# Nanobody variants against a Rhizoctonia solani DRBM domain-containing protein

The target is a DRBM domain-containing protein from Rhizoctonia solani, possibly a single domain of it.

Target sequence: MSTNFSVNPDDFVMKLNNLLQAKGKLNTLSWRETSSGPAHGPEWTISAYINNQEYGYGTHRTKQGARHQAARMALDQLALLDSIDEDDLQEFD

Starting nanobody, 115 residues: QLQLVESGGGLVQAGGSMRLSCAASRNIHHYTVGWHRQAPGKQRELVAKILLVLINYADSVKGRFTISRDNTKNTVYLQMNSLKVEDTAVYYCAARGPGESDLYWGQGTQVTVSS

Structure prediction before any mutation:
């Protein structure tokens, strides 16, 4: 029943929360916010920290957009860390 | 323009340790930063890279080398332990900014491991 009321597949903040909850680490997640940019239209930069380490960041004209981007990057970092036995040096060359 | 300056290279005996530094001319907090090396007669190879919490090493240095960064100093380090003669090379720092395809390179620093 509830799957039709589940999260938007692109809701990266909820996906991050769910992943960390499954790992028992949701309470280590925190967000830091700063604003910067031109005087007429400042942008928000939001960083996702897990256990006091930055896993992702996003910059967007809205806080919601910045948090969305930060969550997406944090999910990517977590996925790559889970494959740590595979050496993924190719993308930097 | 981003400038990268390596330091810390020199002569060391096998089994010894050495720490390389890569100082950046500006904030590289969100850059991918790595160390490459080129031994005589060989192609340049990636040794280690760091982006946020993601760290990768070449198989030949795993367990012996550690990459780290200090964002307050715009500096990335390569701690090299249990050095072998095979680690003799010029070591280069490289960095790539968010959304960029090209790398910025340092001038390189020579590491020579004597038996």

Numbering is sequential along each chain and follows no antibody scheme. The target site comprises strand residues Gln53 to Tyr57, helix residues Met73, Gln77, Leu80 and Leu81, and loop residue Ile84. The starting binder meets it with CDR1 and CDR2, while several residues, including some in CDR3 and the framework, surround target Phe92.

All structures and binding outcomes here are predicted, and none is measured. Each mutant is made from the best binder so far, called the parent, and compared with it.

## Leu54 to Asn, Ala58 to Val, Pro98 to Ser

With Leu54 to Asn, Ala58 to Val and Pro98 to Ser introduced, predicted affinity holds about steady. Binder Asn54 still rests on target Leu80 but loses target Leu81 and the backbone hydrogen bond to target Gln77. A new backbone bond from binder His30 to target Tyr57 may compensate. The other two positions remain peripheral, and the parent stays.

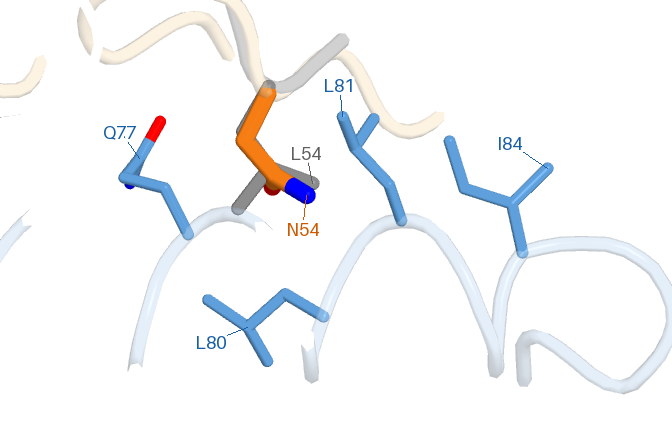
Leu54 to Asn, with the old side chain gray, the new one orange, and target Gln77, Leu80, Leu81 and Ile84 blue. Throughout, dashed lines are the polar contacts of just the one model drawn; only those that persist from model to model count as bonds in the text.

## Leu51 to Gln, Leu52 to Phe, Tyr57 to Lys

For Leu51 to Gln, Leu52 to Phe and Tyr57 to Lys, computed binding is much lower. No reliable pose emerges. In the parent, Leu52 lies against five target residues across strand and helix, while the other two hardly engage, so crowding by Phe52 is one plausible cause.

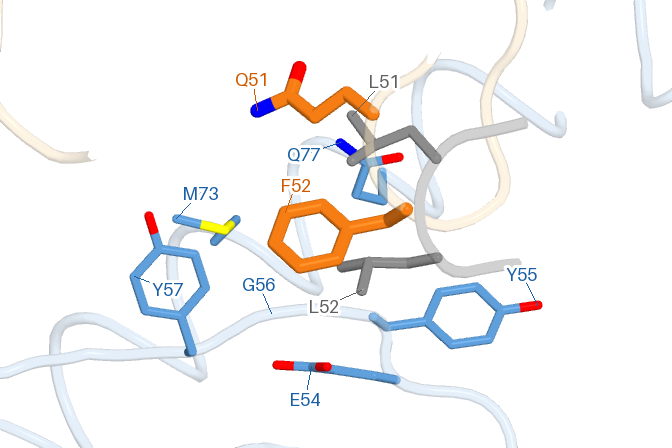
Leu52 to Phe and Leu51 to Gln, with target Glu54, Tyr57, Met73 and Gln77.

## His30 to Phe, Thr32 to Asn, Leu103 to Asp

Modelling His30 to Phe, Thr32 to Asn and Leu103 to Asp gives severely impaired binding. The binder's placement becomes uncertain. Phenylalanine cannot reproduce histidine's hydrogen bond to target Glu54, and the other edits make two partners of target Phe92 more polar. Any of these could contribute.

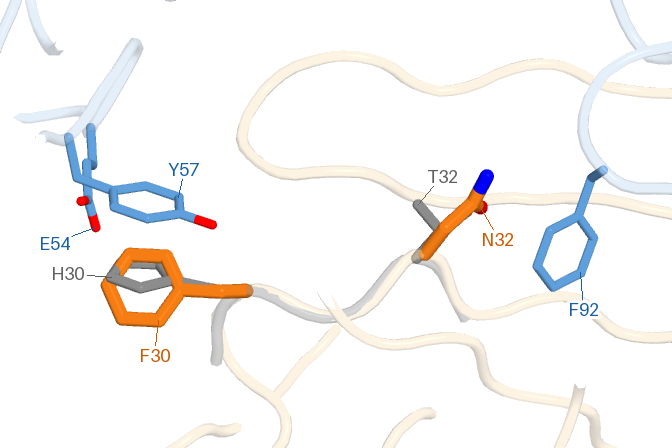
His30 to Phe and Thr32 to Asn on the parent's pose, with target Glu54, Tyr57 and Phe92.

## Leu52 to Arg

The Leu52 to Arg mutant's predicted affinity sinks far below the parent's. No convincing complex forms. The leucine contacts target Glu54, Tyr55, Tyr57, Met73 and Gln77, a partly hydrophobic patch that probably cannot accommodate a long, charged side chain.

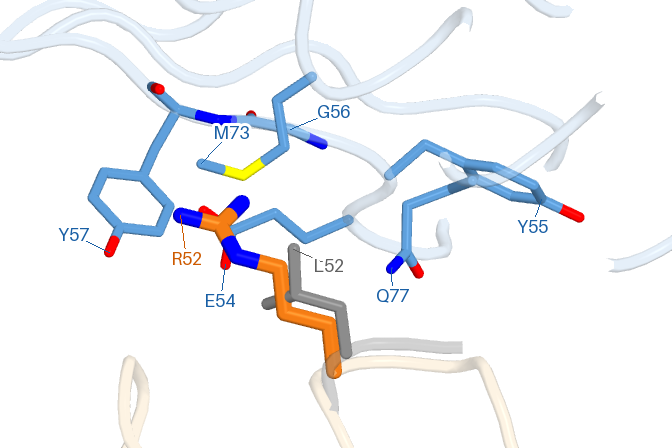
Leu52 to Arg on the parent's pose, with target Glu54, Tyr57, Met73 and Gln77.

## His29 to Pro, Leu54 to Asn, Arg96 to Trp

Edited by His29 to Pro, Leu54 to Asn and Arg96 to Trp, the binder is predicted to bind less strongly. Its pose is unresolved. Asn54 is tolerated in the first mutant, so suspicion falls on replacing binder His29 and Arg96, which hydrogen-bond to target Glu54 and the target Glu91 backbone, respectively.

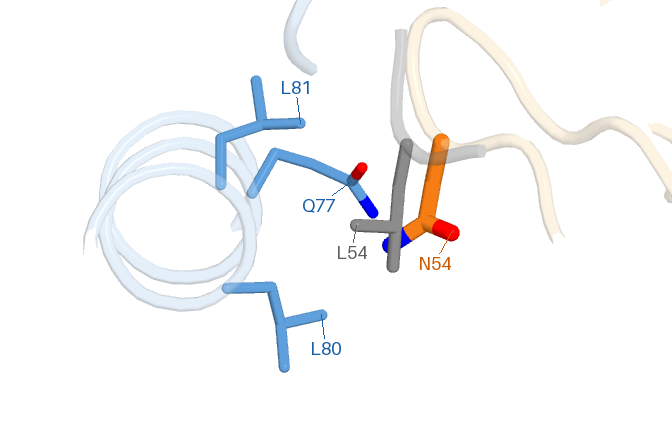
Leu54 to Asn, with target Gln77, Leu80 and Leu81.

## Leu54 to Val, Ile55 to Lys

With Leu54 to Val and Ile55 to Lys, the binder is expected to bind more tightly. Its Val54 retains the backbone bond to target Gln77 and the hydrophobic contacts with target Leu80 and Leu81, and now also presses against that glutamine. Binder position 55, previously free, grazes target Ile84. Snugger packing may explain the gain, though neither edit is tested alone. Both carry forward.

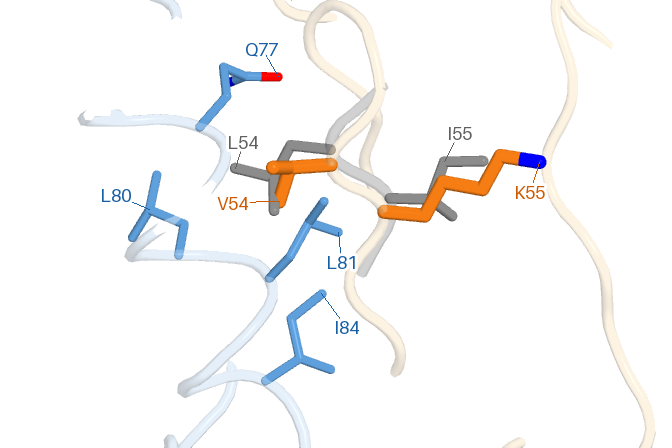
Leu54 to Val and Ile55 to Lys, with target Gln77, Leu80, Leu81 and Ile84.

## His30 to Arg, Thr32 to Val, Ala95 to Tyr

With His30 to Arg, Thr32 to Val and Ala95 to Tyr introduced, modelled affinity falls sharply. No dependable pose remains. Although arginine could in principle pair with target Glu54, it may fit less well than histidine. The other two edits, beside target Phe92, could equally be responsible.

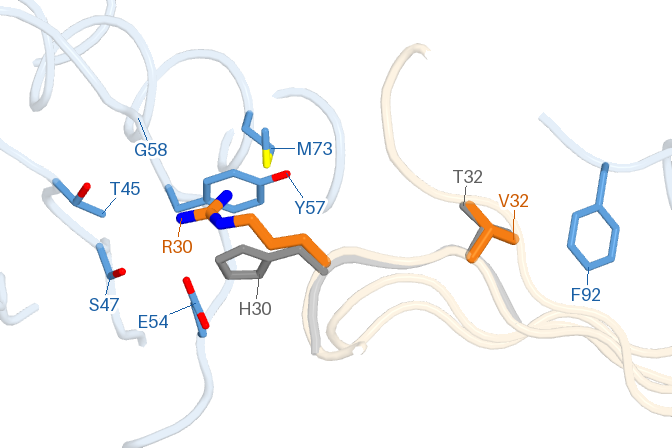
His30 to Arg and Thr32 to Val on the parent's pose, with target Glu54, Tyr57 and Phe92.

## Leu52 to Asn

For Leu52 to Asn, predicted binding is roughly steady. Packing against target Glu54, Met73 and Gln77 gives way to a hydrogen bond with that glutamine. The binder also docks differently, so the two side chains need not be interchangeable within one pose. The parent keeps leucine.

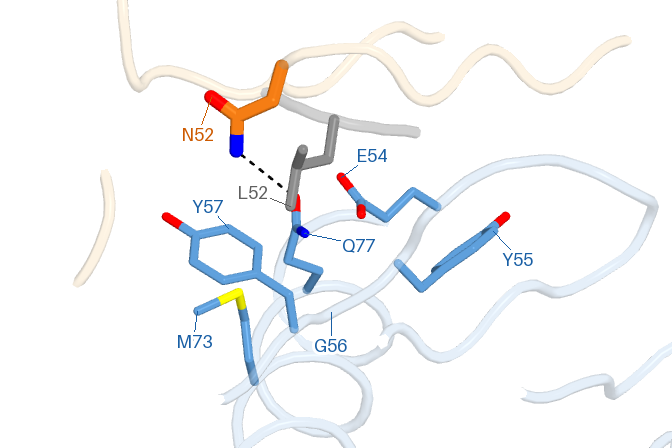
Leu52 to Asn, with target Glu54, Met73 and Gln77.

## Val53 to Leu

The prediction for Val53 to Leu is greatly impaired binding. The mutant cannot be placed reliably. The parent's valine nestles among target Gln53, Tyr55, Gln77 and Leu81, with its backbone bonded to target Gln77. Leucine is also hydrophobic, so its extra length and different branching are the likely problem.

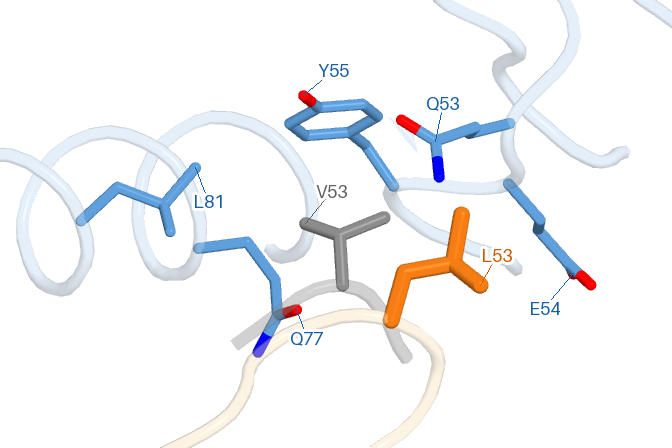
Val53 to Leu on the parent's pose, with target Gln53, Tyr55, Gln77 and Leu81.

## His29 to Ser, Leu51 to Ile, Tyr57 to Phe

The computed affinity of the His29 to Ser, Leu51 to Ile and Tyr57 to Phe mutant rises above the parent's. Binder Ile51 forms a backbone hydrogen bond to target Gln77, which leucine only brushes. This may outweigh the contacts with target Glu54 that binder Ser29 gives up. Binder Phe57 remains marginal, and all three edits enter the parent.

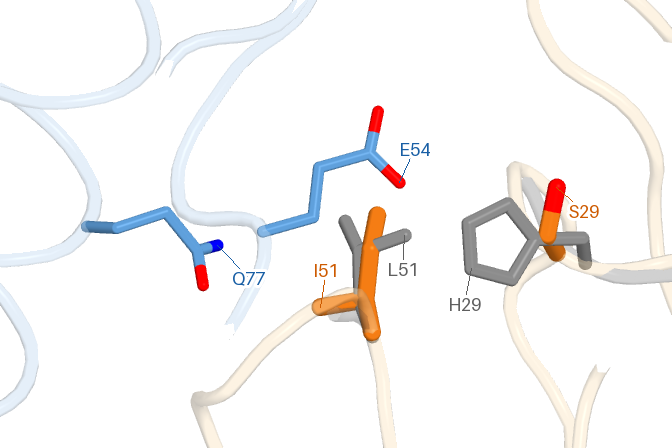
Leu51 to Ile and His29 to Ser, with target Glu54 and Gln77.

## His30 to Leu, Ala58 to Tyr

If edited by His30 to Leu and Ala58 to Tyr, the binder is predicted to bind far less strongly. No clear pose results. Leucine offers neither histidine's hydrogen bond to target Glu54 nor a ring to lay against target Tyr57, though added bulk near target Leu89 may also matter.

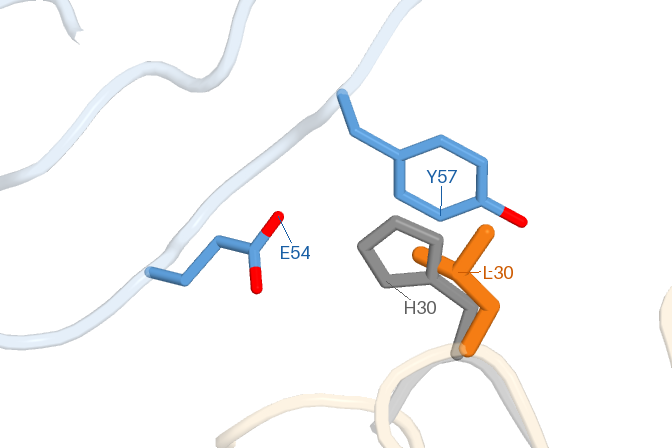
His30 to Leu on the parent's pose, with target Glu54 and Tyr57.

## Val33 to Phe

With Val33 to Phe, the binder is expected to bind much less tightly. A faint contact with target Phe92 disappears, binder Leu46 and Lys49 leave target Leu89, and the lysine loses its bond to the target Asp88 backbone. The large ring probably acts indirectly, by disturbing its neighbours.

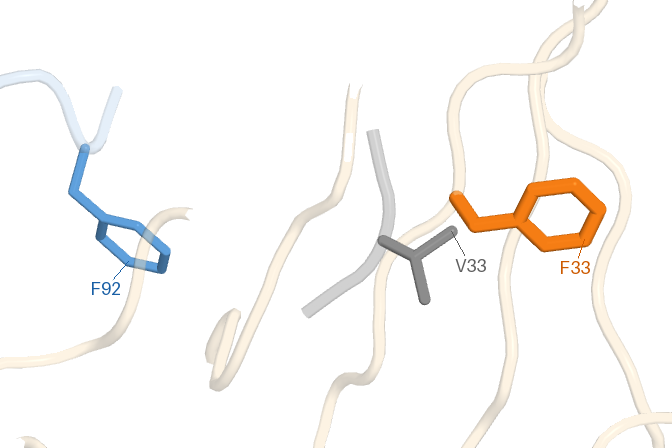
Val33 to Phe, with target Phe92.

## Ile51 to Phe

With Ile51 to Phe introduced, predicted affinity rises. The residue trades its backbone bond to target Gln77 for packing against target Met73. Aromatic rings pair well with methionine, and the larger side chain seems to reach a surface that isoleucine misses. This mutant becomes the parent.

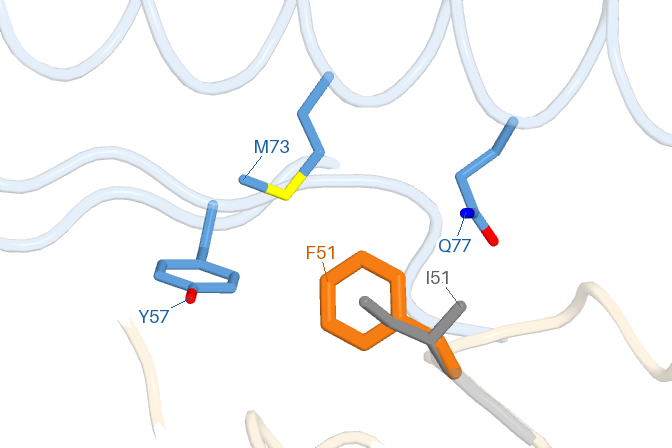
Ile51 to Phe, with target Tyr57, Met73 and Gln77.

## Gly34 to Ser, Leu52 to Ile, Phe57 to Gly

For Gly34 to Ser, Leu52 to Ile and Phe57 to Gly, modelled binding is far lower. The complex is poorly defined. Of the three parent residues, only Leu52 consistently touches the target. Isoleucine's branching may spoil that fit, but removing one glycine and adding another could also alter the binder's backbone.

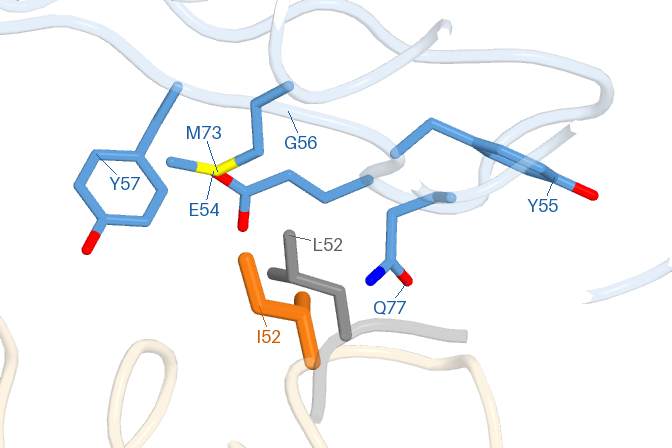
Leu52 to Ile on the parent's pose, with target Glu54, Tyr57, Met73 and Gln77.

## Phe57 to Ile

Modelling Phe57 to Ile gives essentially unaltered binding. The phenylalanine has no lasting target contact, and isoleucine merely skims target Glu86 and Leu89. Binder Ala94 gains contact with target Phe92 without evident benefit, and the edit is not kept.

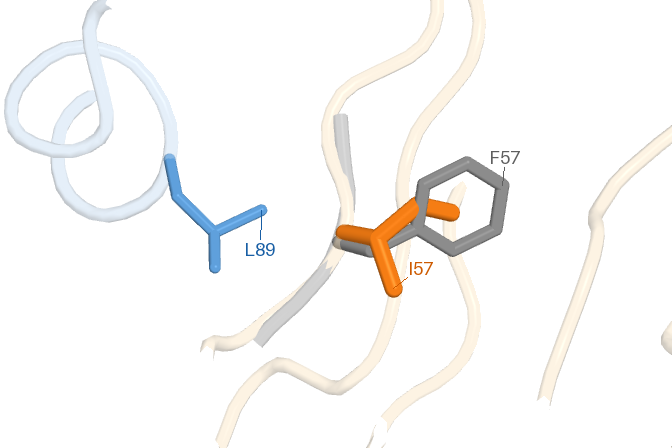
Phe57 to Ile, with target Leu89.

## Ala95 to Val

The Ala95 to Val mutant's predicted affinity stays about level with the parent's. Valine just reaches target Phe92, which alanine does not steadily touch, but apparently too lightly to matter. The parent is unchanged.

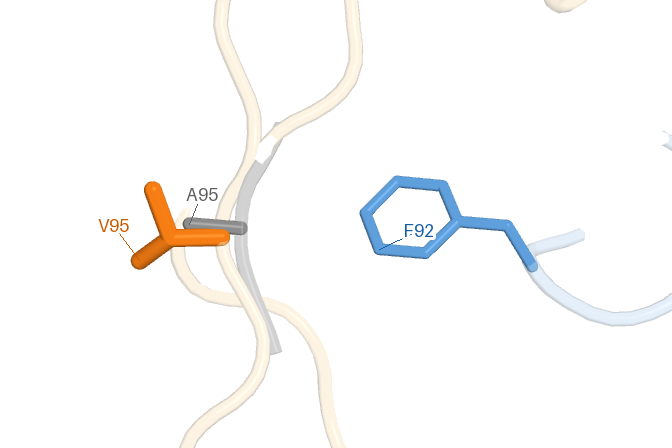
Ala95 to Val, with target Phe92.

## Val53 to Ala, Phe57 to Met

Edited by Val53 to Ala and Phe57 to Met, the binder is computed to bind about as strongly. Its Ala53 keeps the backbone bond and the contacts with target Gln53 and Tyr55, but stops packing against target Gln77 and Leu81. New backbone bonds from binder Phe51 to target Gln77 and binder Leu52 to target Gln53 may offset this. Binder Met57 is peripheral, and neither edit carries forward.

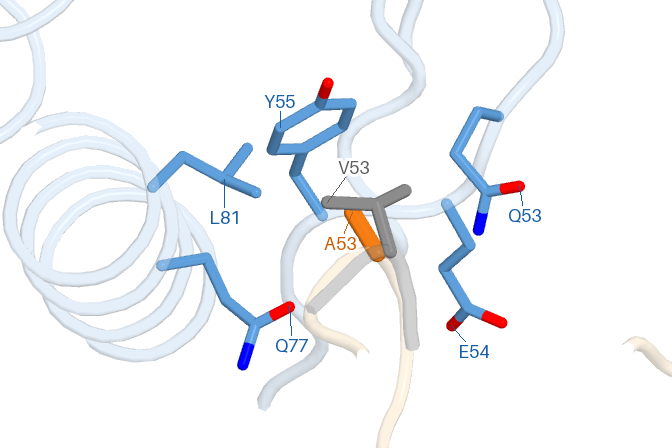
Val53 to Ala, with target Gln53, Tyr55, Gln77 and Leu81.

## Phe51 to Leu

With Phe51 to Leu, the binder is expected to bind far less tightly. Leucine loses target Met73 and only grazes target Gln77. Contacts gained by CDR3 at target Glu91 and Phe92 do not compensate, which supports a substantial role for the ring against methionine.

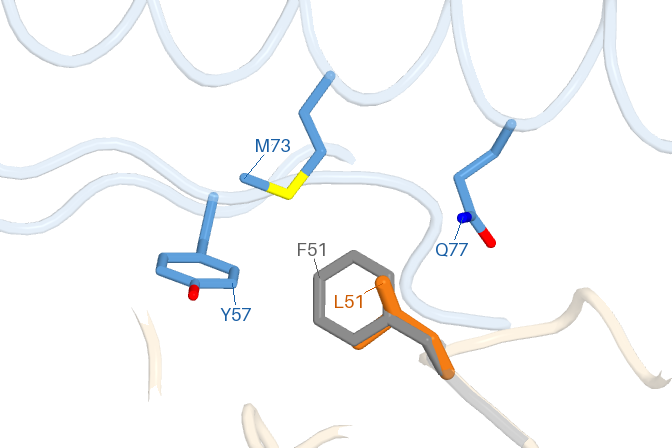
Phe51 to Leu, with target Tyr57, Met73 and Gln77.

## Leu52 to Thr

With Leu52 to Thr introduced, computed affinity falls steeply. Threonine exchanges leucine's broad packing for a hydrogen bond to target Gln77, and binder Val53 and Val54 both lose their backbone bonds to that residue. Because asparagine is tolerated in an earlier parent, this disruption of the loop is a likelier cause than polarity alone.

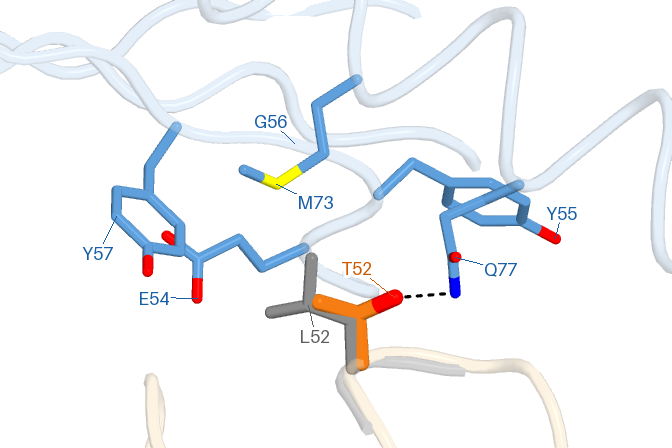
Leu52 to Thr, with target Glu54, Tyr57, Met73 and Gln77.

## The final design and the target's preferences

The best design is the Ile51 to Phe mutant, predicted to bind far better than the start. Its net edits are His29 to Ser, Leu51 to Phe, Leu54 to Val, Ile55 to Lys and Tyr57 to Phe.

Final sequence: QLQLVESGGGLVQAGGSMRLSCAASRNISHYTVGWHRQAPGKQRELVAKIFLVVKNFADSVKGRFTISRDNTKNTVYLQMNSLKVEDTAVYYCAARGPGESDLYWGQGTQVTVSS

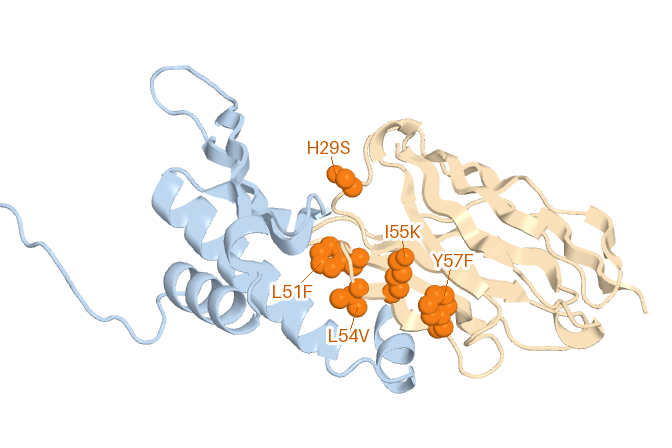
The final complex, with the target pale blue, the binder pale orange and side chains that differ from the start as orange spheres.

The final interface is confidently modelled and rests on binder His30 and CDR2 positions 51 to 54. The predictions favor phenylalanine at binder position 51, against target Met73, and leucine at 52, bridging the target's strand and helix. They favor a small side chain at binder position 53, valine or alanine. At 54 they favor valine, tested only alongside Lys55, against target Leu80 and Leu81. The backbones of binder residues 53 and 54 both hydrogen-bond to target Gln77. Binder His30, bonded to target Glu54 and resting on target Tyr57, seems worth keeping, although it is never edited alone.

The predictions disfavor binder Leu51, Arg52, Thr52, Leu53 and Phe33, whereas binder position 57 accepts several hydrophobic residues. Overall, they favor a closely fitted hydrophobic CDR2 in which side-chain size and shape leave the backbone within reach of target Gln77.